# Reading a nanobody interface on tRNA 2-thiouridine synthesizing protein A

The surface our binder covers combines part of a helix with the neighbouring strands, offering hydrophobic side chains, acidic groups and accessible backbone. It belongs to tRNA 2-thiouridine synthesizing protein A from Aquisalimonas, and the sequence shown may be a single domain. The binder is a 126-residue nanobody, with binding loops CDR1, CDR2 and CDR3. All structures and outcomes here are model predictions, untested by experiment.

Target sequence: MTSHFDRELDVTGLNCPLPILRTKRELVRMDAGQVLRVMATDPHAVIDFLAFTEKTANRMVDYWDTDGIYYFLVEKAD

Starting nanobody: QVQLVESGGGPVEAGGSLRLSCAASGRTDPGMDMAWFRQAPGKEREFLSVLRWFLDRISIADSVKGRFTMSRDPAKITVYLQMNGLKPEDTAVYYCAARPMGRGPGTYEAEDFDDWGQGTQVTVSS

Structure prediction before any mutation:
Amino acid sequence: MTSHFDRELDVTGLNCPLPILRTKRELVRMDAGQVLRVMATDPHAVIDFLAFTEKTANRMVDYWDTDGIYYFLVEKAD
Amino acid sequence: QVQLVESGGGPVEAGGSLRLSCAASGRTDPGMDMAWFRQAPGKEREFLSVLRWFLDRISIADSVKGRFTMSRDPAKITVYLQMNGLKPEDTAVYYCAARPMGRGPGTYEAEDFDDWGQGTQVTVSS
């Protein structure tokens, strides 16, 4: 599994809807094809991020959790 | 929790093929991973393949790459293991396993999977 990312966003400690809102804001500033690694602690973030990438053209490259932190690799759409 | 039911095992001659099925029911979620493991007598469970359901991504262990392939039927929440070119050393109990949404692939250790089927025996004769 690749762990490549171009930018990182720390939204640990934040709860719904802030992790998604911050992610959307960061993705606006990125170029198509770049990968954002998001770090969250809200357990609801997993459902939110899967739904977000399913609903938009941004692609979920990978997701996992380690030591209470959820990681999402989101690729910016064209 | 997810209930997993394997089927399709049985005796087969060396060089033959089998297709295993694993149907999932209960509390399934769109982010779960479903995997195949096997356990030969006296050995630990060996990872064979995993499908990350949401990503529609399949990984296959190097030891069986080229002979085994994994696929799914999204309408039934069912995964398959197509086993070709079977050898006597493939004799084992084959297990279907699932892990919940949020877990990363990291490694594919048996300890990472929460739900297991009862297993289906595959016996390859020479």

Numbering runs sequentially along each chain and follows no antibody scheme. The target's helix presents Val46, Leu50, Thr53 and Glu54, while its strands present Met60 through Thr66, along with Tyr70.

At the start, the binder's CDR2 lays Phe54 and Leu55 across the target's Met60 and Tyr63, and both its Arg52 and Arg57 form salt bridges with the target's Asp62. In CDR3, Met101 rests on the helix, while the backbone of Gly102 and Arg103 hydrogen-bonds to the target's Asp65.

Each trial mutates the incumbent, meaning the best binder so far, and is compared with it.

## Trial 1: lysine in place of Arg52, asparagine in place of Gly104

The predicted binding change for this pair is a large decrease. No reliable pose emerges, so only the old contacts can guide us. Arg52 pairs with the target's Asp62 and both hydrogen-bonds to and leans on its Tyr63. Lysine keeps the charge but may not bridge both residues. Gly104 only grazes the target, though its flexibility could matter.

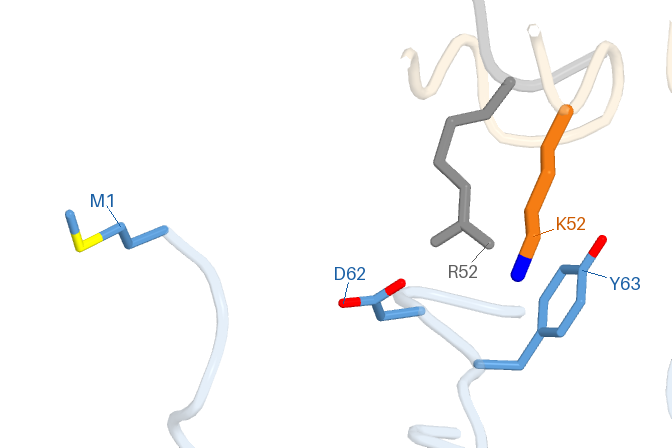
Lysine in place of Arg52 near target Met1, Asp62 and Tyr63, with old side chains gray, new ones orange and target residues blue in all close-ups. In every panel, a dashed line is a polar contact in that particular model; the discussion ignores those that don't recur across predictions.

## Trial 2: lysine in place of Arg52, phenylalanine in place of Pro105

As a result of these mutations, predicted affinity falls sharply. The complex is again unresolved. Besides losing the arginine, the binder trades a compact CDR3 proline, resting on the target's Met1 and Asp62, for a bulky ring. Either change could be responsible.

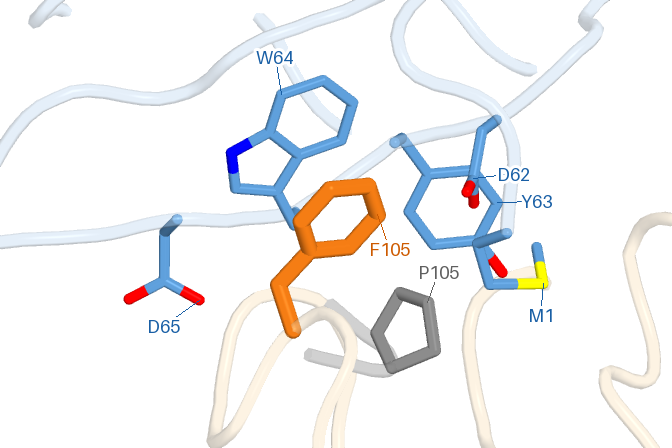
Phenylalanine in place of Pro105, overlaid on the incumbent's pose near target Met1 and Asp62 through Asp65.

## Trial 3: glycine in place of Leu55, tyrosine in place of Arg57, leucine in place of Gly102

Against the incumbent, this variant likely loses on binding by a wide margin. It has no trustworthy pose. Glycine removes the side chain covering the target's Met60 and Tyr63, tyrosine cannot form a salt bridge, and leucine adds bulk where CDR3 meets the strand. We cannot separate these effects.

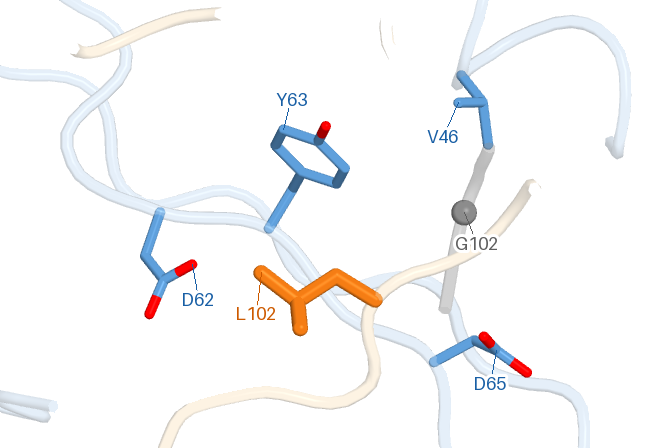
Leucine in place of Gly102, overlaid on the incumbent's pose near target Val46, Asp62, Tyr63 and Asp65.

## Trial 4: methionine in place of Arg52, leucine in place of Pro105

Predicted affinity following these mutations, with the incumbent as reference, decreases greatly. The binder cannot be placed with confidence. Methionine is long but lacks the charge that suits the target's Asp62, and leucine removes proline's restraint on the loop.

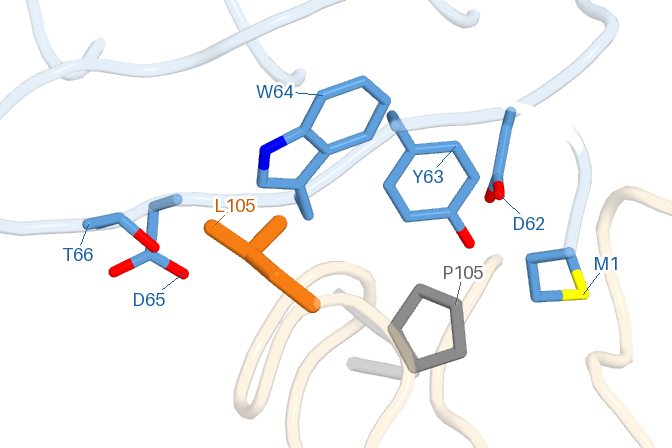
Leucine in place of Pro105, overlaid on the incumbent's pose near target Met1 and Asp62 through Thr66.

## Trial 5: proline in place of Gly102, methionine in place of Arg103

Of the incumbent and this variant, the better predicted binder is the variant, by far. Pro102 keeps the backbone-to-backbone hydrogen bond with the target's Asp65 and adds packing on its Trp64. The backbone bond from binder position 103 moves from the target's Asp65 to Thr66, and Met101 gains contact with that Asp65.

Some packing disappears, that of Arg52 on the target's Tyr63 and of Pro105 on its Met1. A closer fit of CDR3 along the strand plausibly outweighs this, though neither mutation can take sole credit. Both are carried forward.

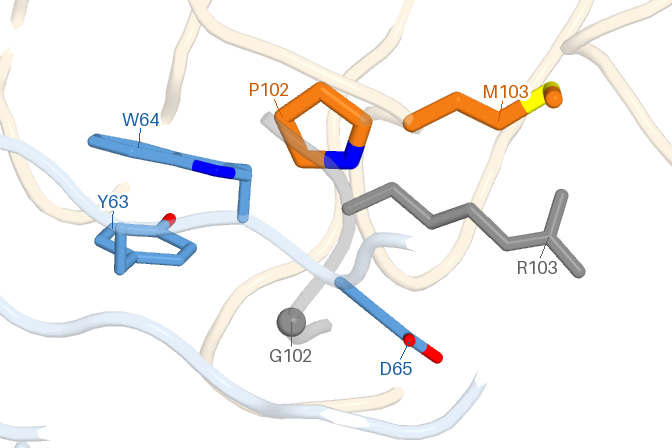
Proline in place of Gly102 and methionine in place of Arg103 near target Tyr63, Trp64 and Asp65, with the old binder overlaid on the new pose.

## Trial 6: isoleucine in place of Pro30, valine in place of Arg52, leucine in place of Pro105

The predicted change in binding for this trio is a steep decrease. No dependable pose is found. In the incumbent, Pro30 of CDR1 touches the target's Leu50 and Pro105 its Trp64. Both replacements stay hydrophobic, but valine can supply neither of Arg52's polar contacts, making it a natural suspect.

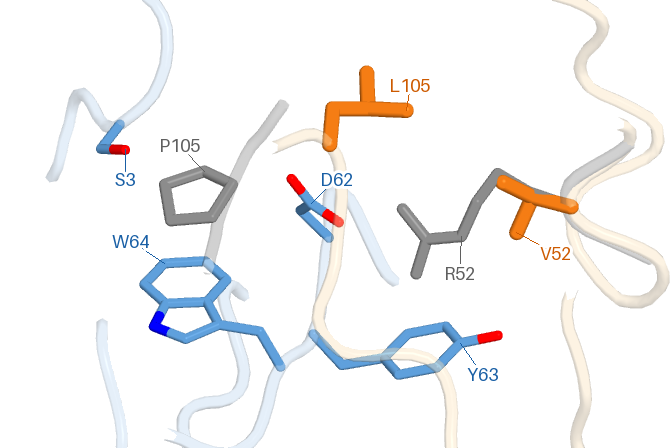
Leucine in place of Pro105 and valine in place of Arg52, overlaid on the incumbent's pose near target Ser3, Asp62, Tyr63 and Trp64.

## Trial 7: serine in place of Gly31, isoleucine in place of Met34, lysine in place of Met103

With these mutations, predicted affinity increases. Ser31 preserves CDR1's backbone hydrogen bond to the target's Tyr63 and adds packing against it; Pro102 now touches that tyrosine too. Lys103 keeps the backbone bond to the target's Thr66, and position 34 makes no lasting contact before or after.

Fuller enclosure of the tyrosine may explain the gain, and lysine may suit the acidic surroundings, although no new salt bridge appears. All three mutations enter the incumbent.

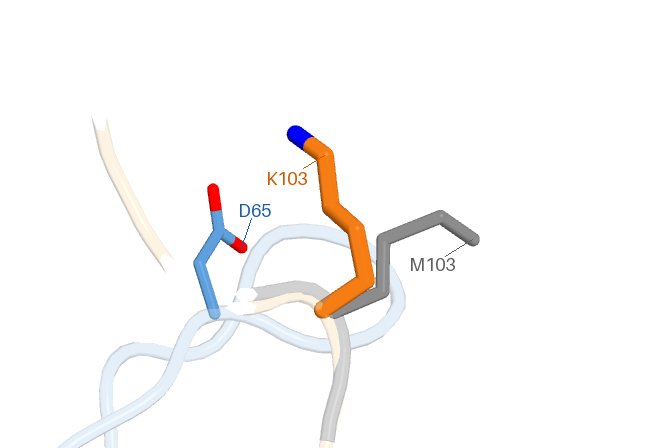
Lysine in place of Met103 beside target Asp65.

## Trial 8: methionine in place of Arg52, histidine in place of Lys103

Against the incumbent, this pair is expected to lose heavily on binding. The pose is uncertain. Lys103 bonds to the target through its backbone, which histidine could in principle also do. The missing Arg52 salt bridge is therefore the simpler explanation, though unproven.

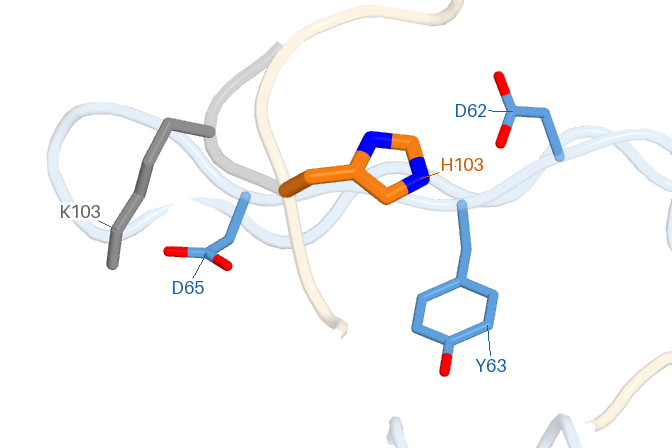
Histidine in place of Lys103 near target Asp62, Tyr63 and Asp65.

## Trial 9: glutamine in place of Leu55, tyrosine in place of Pro102

Computed affinity after these mutations falls far below the incumbent's. Gln55 hydrogen-bonds to the backbone of the target's Met60 and Val61 and still touches its Tyr63, but no longer packs on Met60. Arg57 regains a salt bridge to the target's Asp62 that had lapsed.

Tyr102 retains the contacts with the target's Trp64 and Asp65 but loses Tyr63. Lys103 also loses its backbone bond, and Pro105 its packing. New polar contacts apparently fail to repay lost hydrophobic cover and a loosened CDR3. Both mutations are discarded.

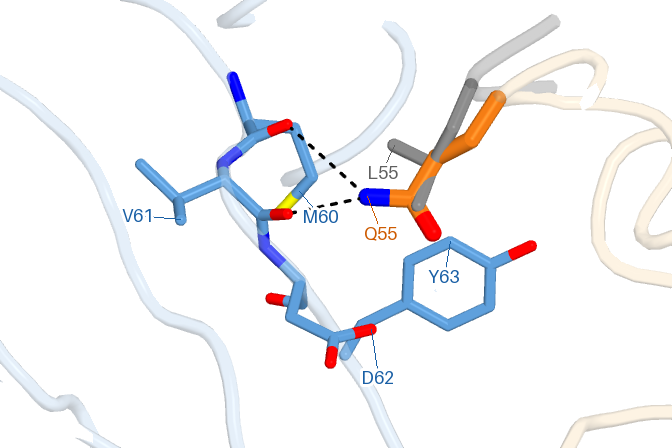
Glutamine in place of Leu55 beside target Met60, Val61, Asp62 and Tyr63.

## Trial 10: isoleucine in place of Met101, asparagine in place of Pro102

Between the incumbent and this variant, the predicted better binder is the variant. Ile101 covers the same target residues that methionine has come to cover: Val46, Tyr63, Trp64, Asp65 and Tyr70. Asn102 keeps the packing on the target's Trp64 and the backbone bond to its Asp65 but leaves Tyr63, while Pro105 comes away from that tryptophan.

The contacts do not explain the gain. Perhaps the branched, less flexible isoleucine settles into this largely hydrophobic patch more readily. Both mutations are kept.

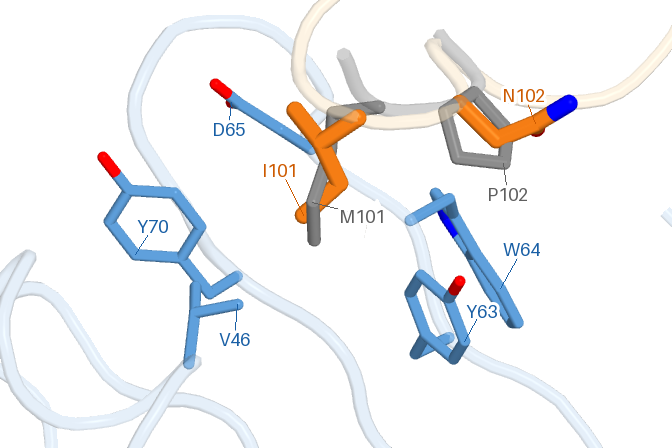
Isoleucine in place of Met101 and asparagine in place of Pro102 near target Val46, Tyr63, Trp64, Asp65 and Tyr70.

## Trial 11: tyrosine in place of Phe54, arginine in place of Lys103

For this pair, the predicted binding change is a large drop. No convincing pose results. Phe54 spans helix and strand, touching the target's Leu50, Glu54, Met60 and Tyr63, and an added hydroxyl may be awkward there. Arginine restores the starting residue at 103, now in an altered loop.

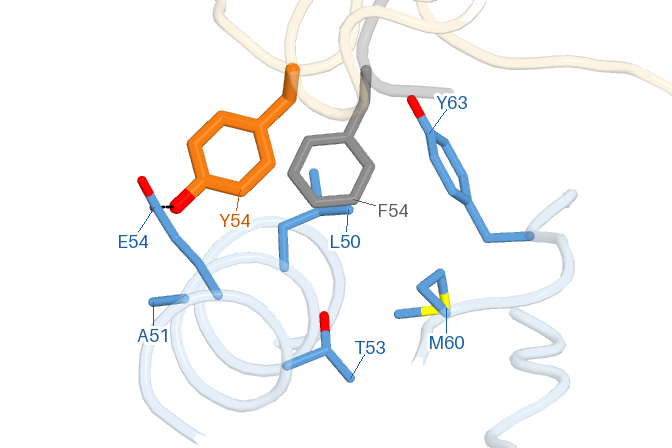
Tyrosine in place of Phe54 among target Leu50, Ala51, Thr53, Glu54, Met60 and Tyr63.

## Trial 12: leucine in place of Met32, isoleucine in place of Leu55

These mutations cause modelled affinity to decrease sharply. The variant has no settled position on the target. Met32 only brushes the target's Tyr63, whereas Leu55 lies against both Met60 and Tyr63. Isoleucine branches closer to the backbone, so it may fit poorly despite its similar chemistry.

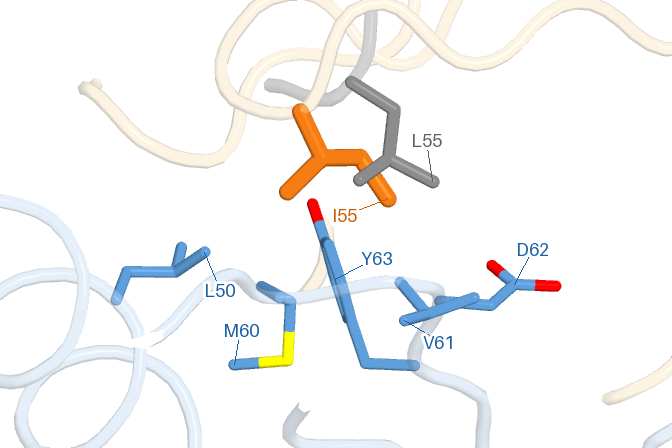
Isoleucine in place of Leu55 near target Leu50 and Met60 through Tyr63.

## Trial 13: leucine in place of Ser31, histidine in place of Asn102

Set against the incumbent, this variant likely binds far more weakly. Its pose cannot be trusted. Both mutations enlarge residues whose backbones hydrogen-bond to the target, Ser31 to its Tyr63 and Asn102 to its Asp65. Crowding at either site is a reasonable guess.

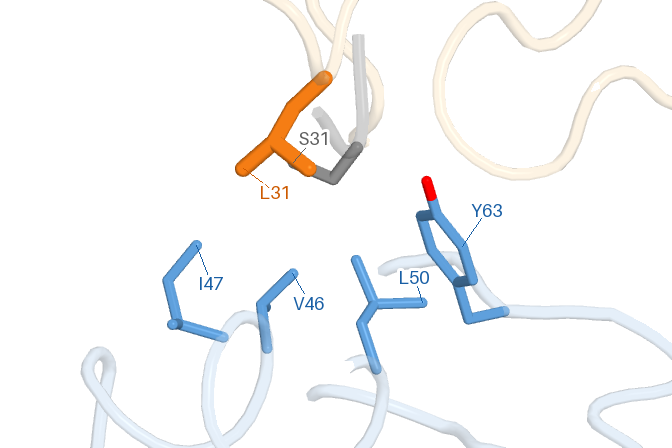
Leucine in place of Ser31 near target Val46, Ile47, Leu50 and Tyr63.

## Trial 14: isoleucine in place of Leu55, tyrosine in place of Lys103

Relative to the incumbent, predicted affinity following this pair decreases greatly. Again there is no reliable complex. Seeing Ile55 with a different partner strengthens the suspicion that leucine's shape matters, although tyrosine also removes a positive charge near the target's Asp65.

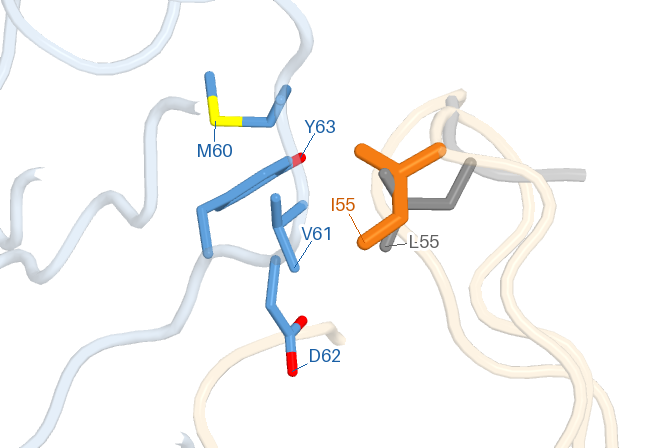
Isoleucine in place of Leu55 beside target Met60, Val61, Asp62 and Tyr63.

## Trial 15: glycine in place of Arg52, leucine in place of Ile101

Of the two designs, the incumbent is predicted to be much the better binder. The variant finds no clear pose. Glycine removes the side chain that engages the target's Asp62 and Tyr63. That could suffice, so we learn little about leucine in the patch Ile101 occupies.

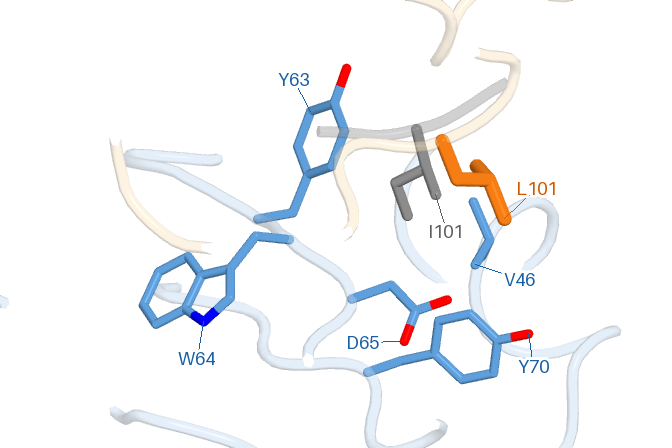
Leucine in place of Ile101, overlaid on the incumbent's pose near target Val46, Tyr63, Trp64, Asp65 and Tyr70.

## Trial 16: tyrosine in place of Phe54, arginine in place of Lys103, proline in place of Ala110

The computed binding change for this trio is a large decrease. Here the mutations of trial 11 do yield a pose, although CDR3 position 110 has no stable target contact with either side chain. Arg103 keeps the backbone bond to the target's Thr66.

Tyr54 hydrogen-bonds to the target's Thr53 and to the backbone of its Leu50 and Glu54, keeping phenylalanine's packing except on Glu54. The contacts alone do not explain the loss; burying a hydroxyl may cost more than its bonds return.

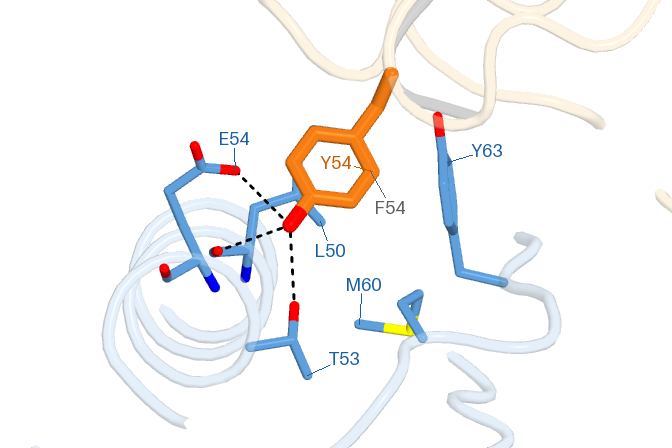
Tyrosine in place of Phe54 among target Leu50, Thr53, Glu54, Met60 and Tyr63.

## Trial 17: glycine in place of Asp56, proline in place of Arg99, proline in place of Asn102

As a result of these mutations, expected affinity drops steeply. Positions 56 and 99 make no sustained target contact before or after. Pro102 holds the backbone bond but loses the target's Trp64, while Pro30 leaves the target's Leu50 and Phe54 its Tyr63.

New contacts from Leu55, Lys103 and Pro105, to the target's Asp62, Asp65 and Trp64 respectively, do not compensate. Since Pro102 served well earlier, altered loop shape from the other mutations may be involved.

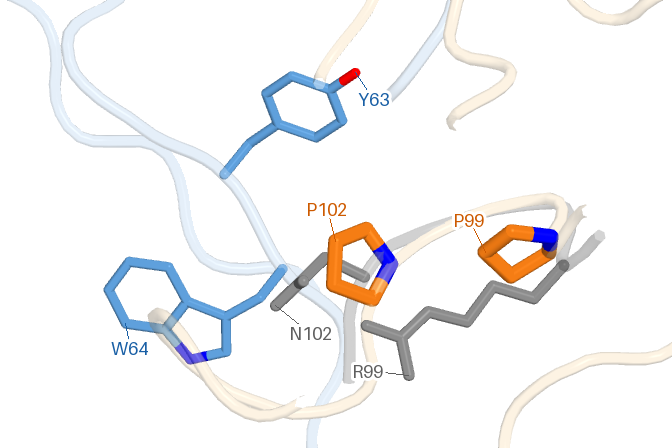
Proline in place of Asn102 and of Arg99, with target Tyr63 and Trp64.

## Trial 18: serine in place of Arg57, arginine in place of Ile101

Against the incumbent, this pair likely loses badly on binding. Ser57 gives up the hydrogen bond to the backbone of the target's Val61. Arg101 forms a salt bridge with the target's Asp65, as does Lys103, but abandons its Trp64 and Tyr70.

Pro105 picks up the tryptophan, yet Lys103 loses its backbone bond and Pro30 its packing. Charge pairing seems a poor exchange for hydrophobic fit and backbone bonds.

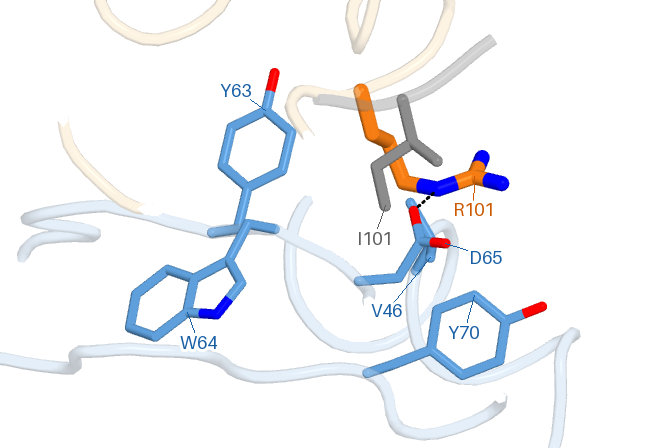
Arginine in place of Ile101 among target Val46, Tyr63, Trp64, Asp65 and Tyr70.

## Trial 19: methionine in place of Phe54, isoleucine in place of Leu55, aspartate in place of Asn102

Predicted affinity after these mutations, measured against the incumbent's, decreases greatly. No credible pose remains. Both CDR2 side chains covering the target's Met60 and Tyr63 change shape, and aspartate brings a negative charge near its Asp65. Any of these could contribute.

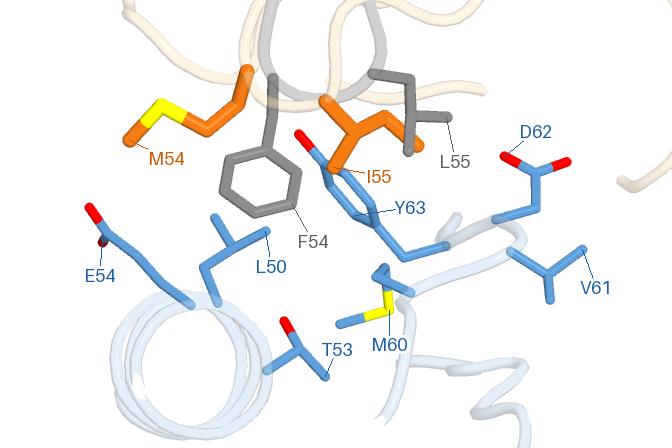
Isoleucine in place of Leu55 and methionine in place of Phe54 near target Leu50, Thr53, Glu54 and Met60 through Tyr63.

## The resulting design

The best design is that of trial 10, which carries Ser31, Ile34, Ile101, Asn102 and Lys103. Its interface is confidently modelled, and it is predicted to bind far better than the starting nanobody.

Final nanobody: QVQLVESGGGPVEAGGSLRLSCAASGRTDPSMDIAWFRQAPGKEREFLSVLRWFLDRISIADSVKGRFTMSRDPAKITVYLQMNGLKPEDTAVYYCAARPINKGPGTYEAEDFDDWGQGTQVTVSS

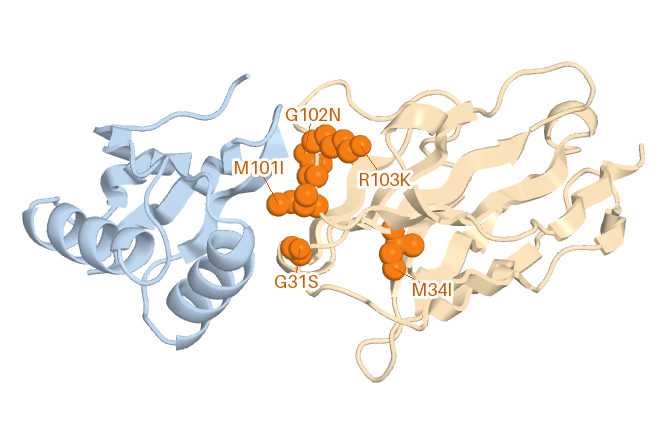
The final complex, with the target pale blue, the binder pale orange and side chains that differ from the start as orange spheres.

## What this target wants from a binder

The predictions favor surrounding the target's Tyr63 while following the strand it sits on. In CDR2, they favor Arg52, which pairs with the target's Asp62 and bonds to the backbone of its Tyr63, and Arg57, which reaches the backbone of its Val61. Phe54 and Leu55 supply nonpolar cover for the target's Met60 and Tyr63. In CDR1, Pro30 meets the target's Leu50, and a small Ser31 fits beside its Tyr63.

In CDR3, the predictions favor a hydrophobic residue such as isoleucine at 101, between the target's Val46 and aromatic side chains. Asparagine or proline at 102 and lysine or methionine at 103 support backbone bonds to the target's Asp65 and Thr66.

They disfavor replacing Arg52, even with lysine, altering the shape or polarity of Phe54 and Leu55, placing charge at 101, or adding bulk at 31 and 102. Because mutations always arrive in groups, each preference is an inference. Across the trials, extra hydrogen bonds and salt bridges do not raise predicted affinity when packing is given up to make them.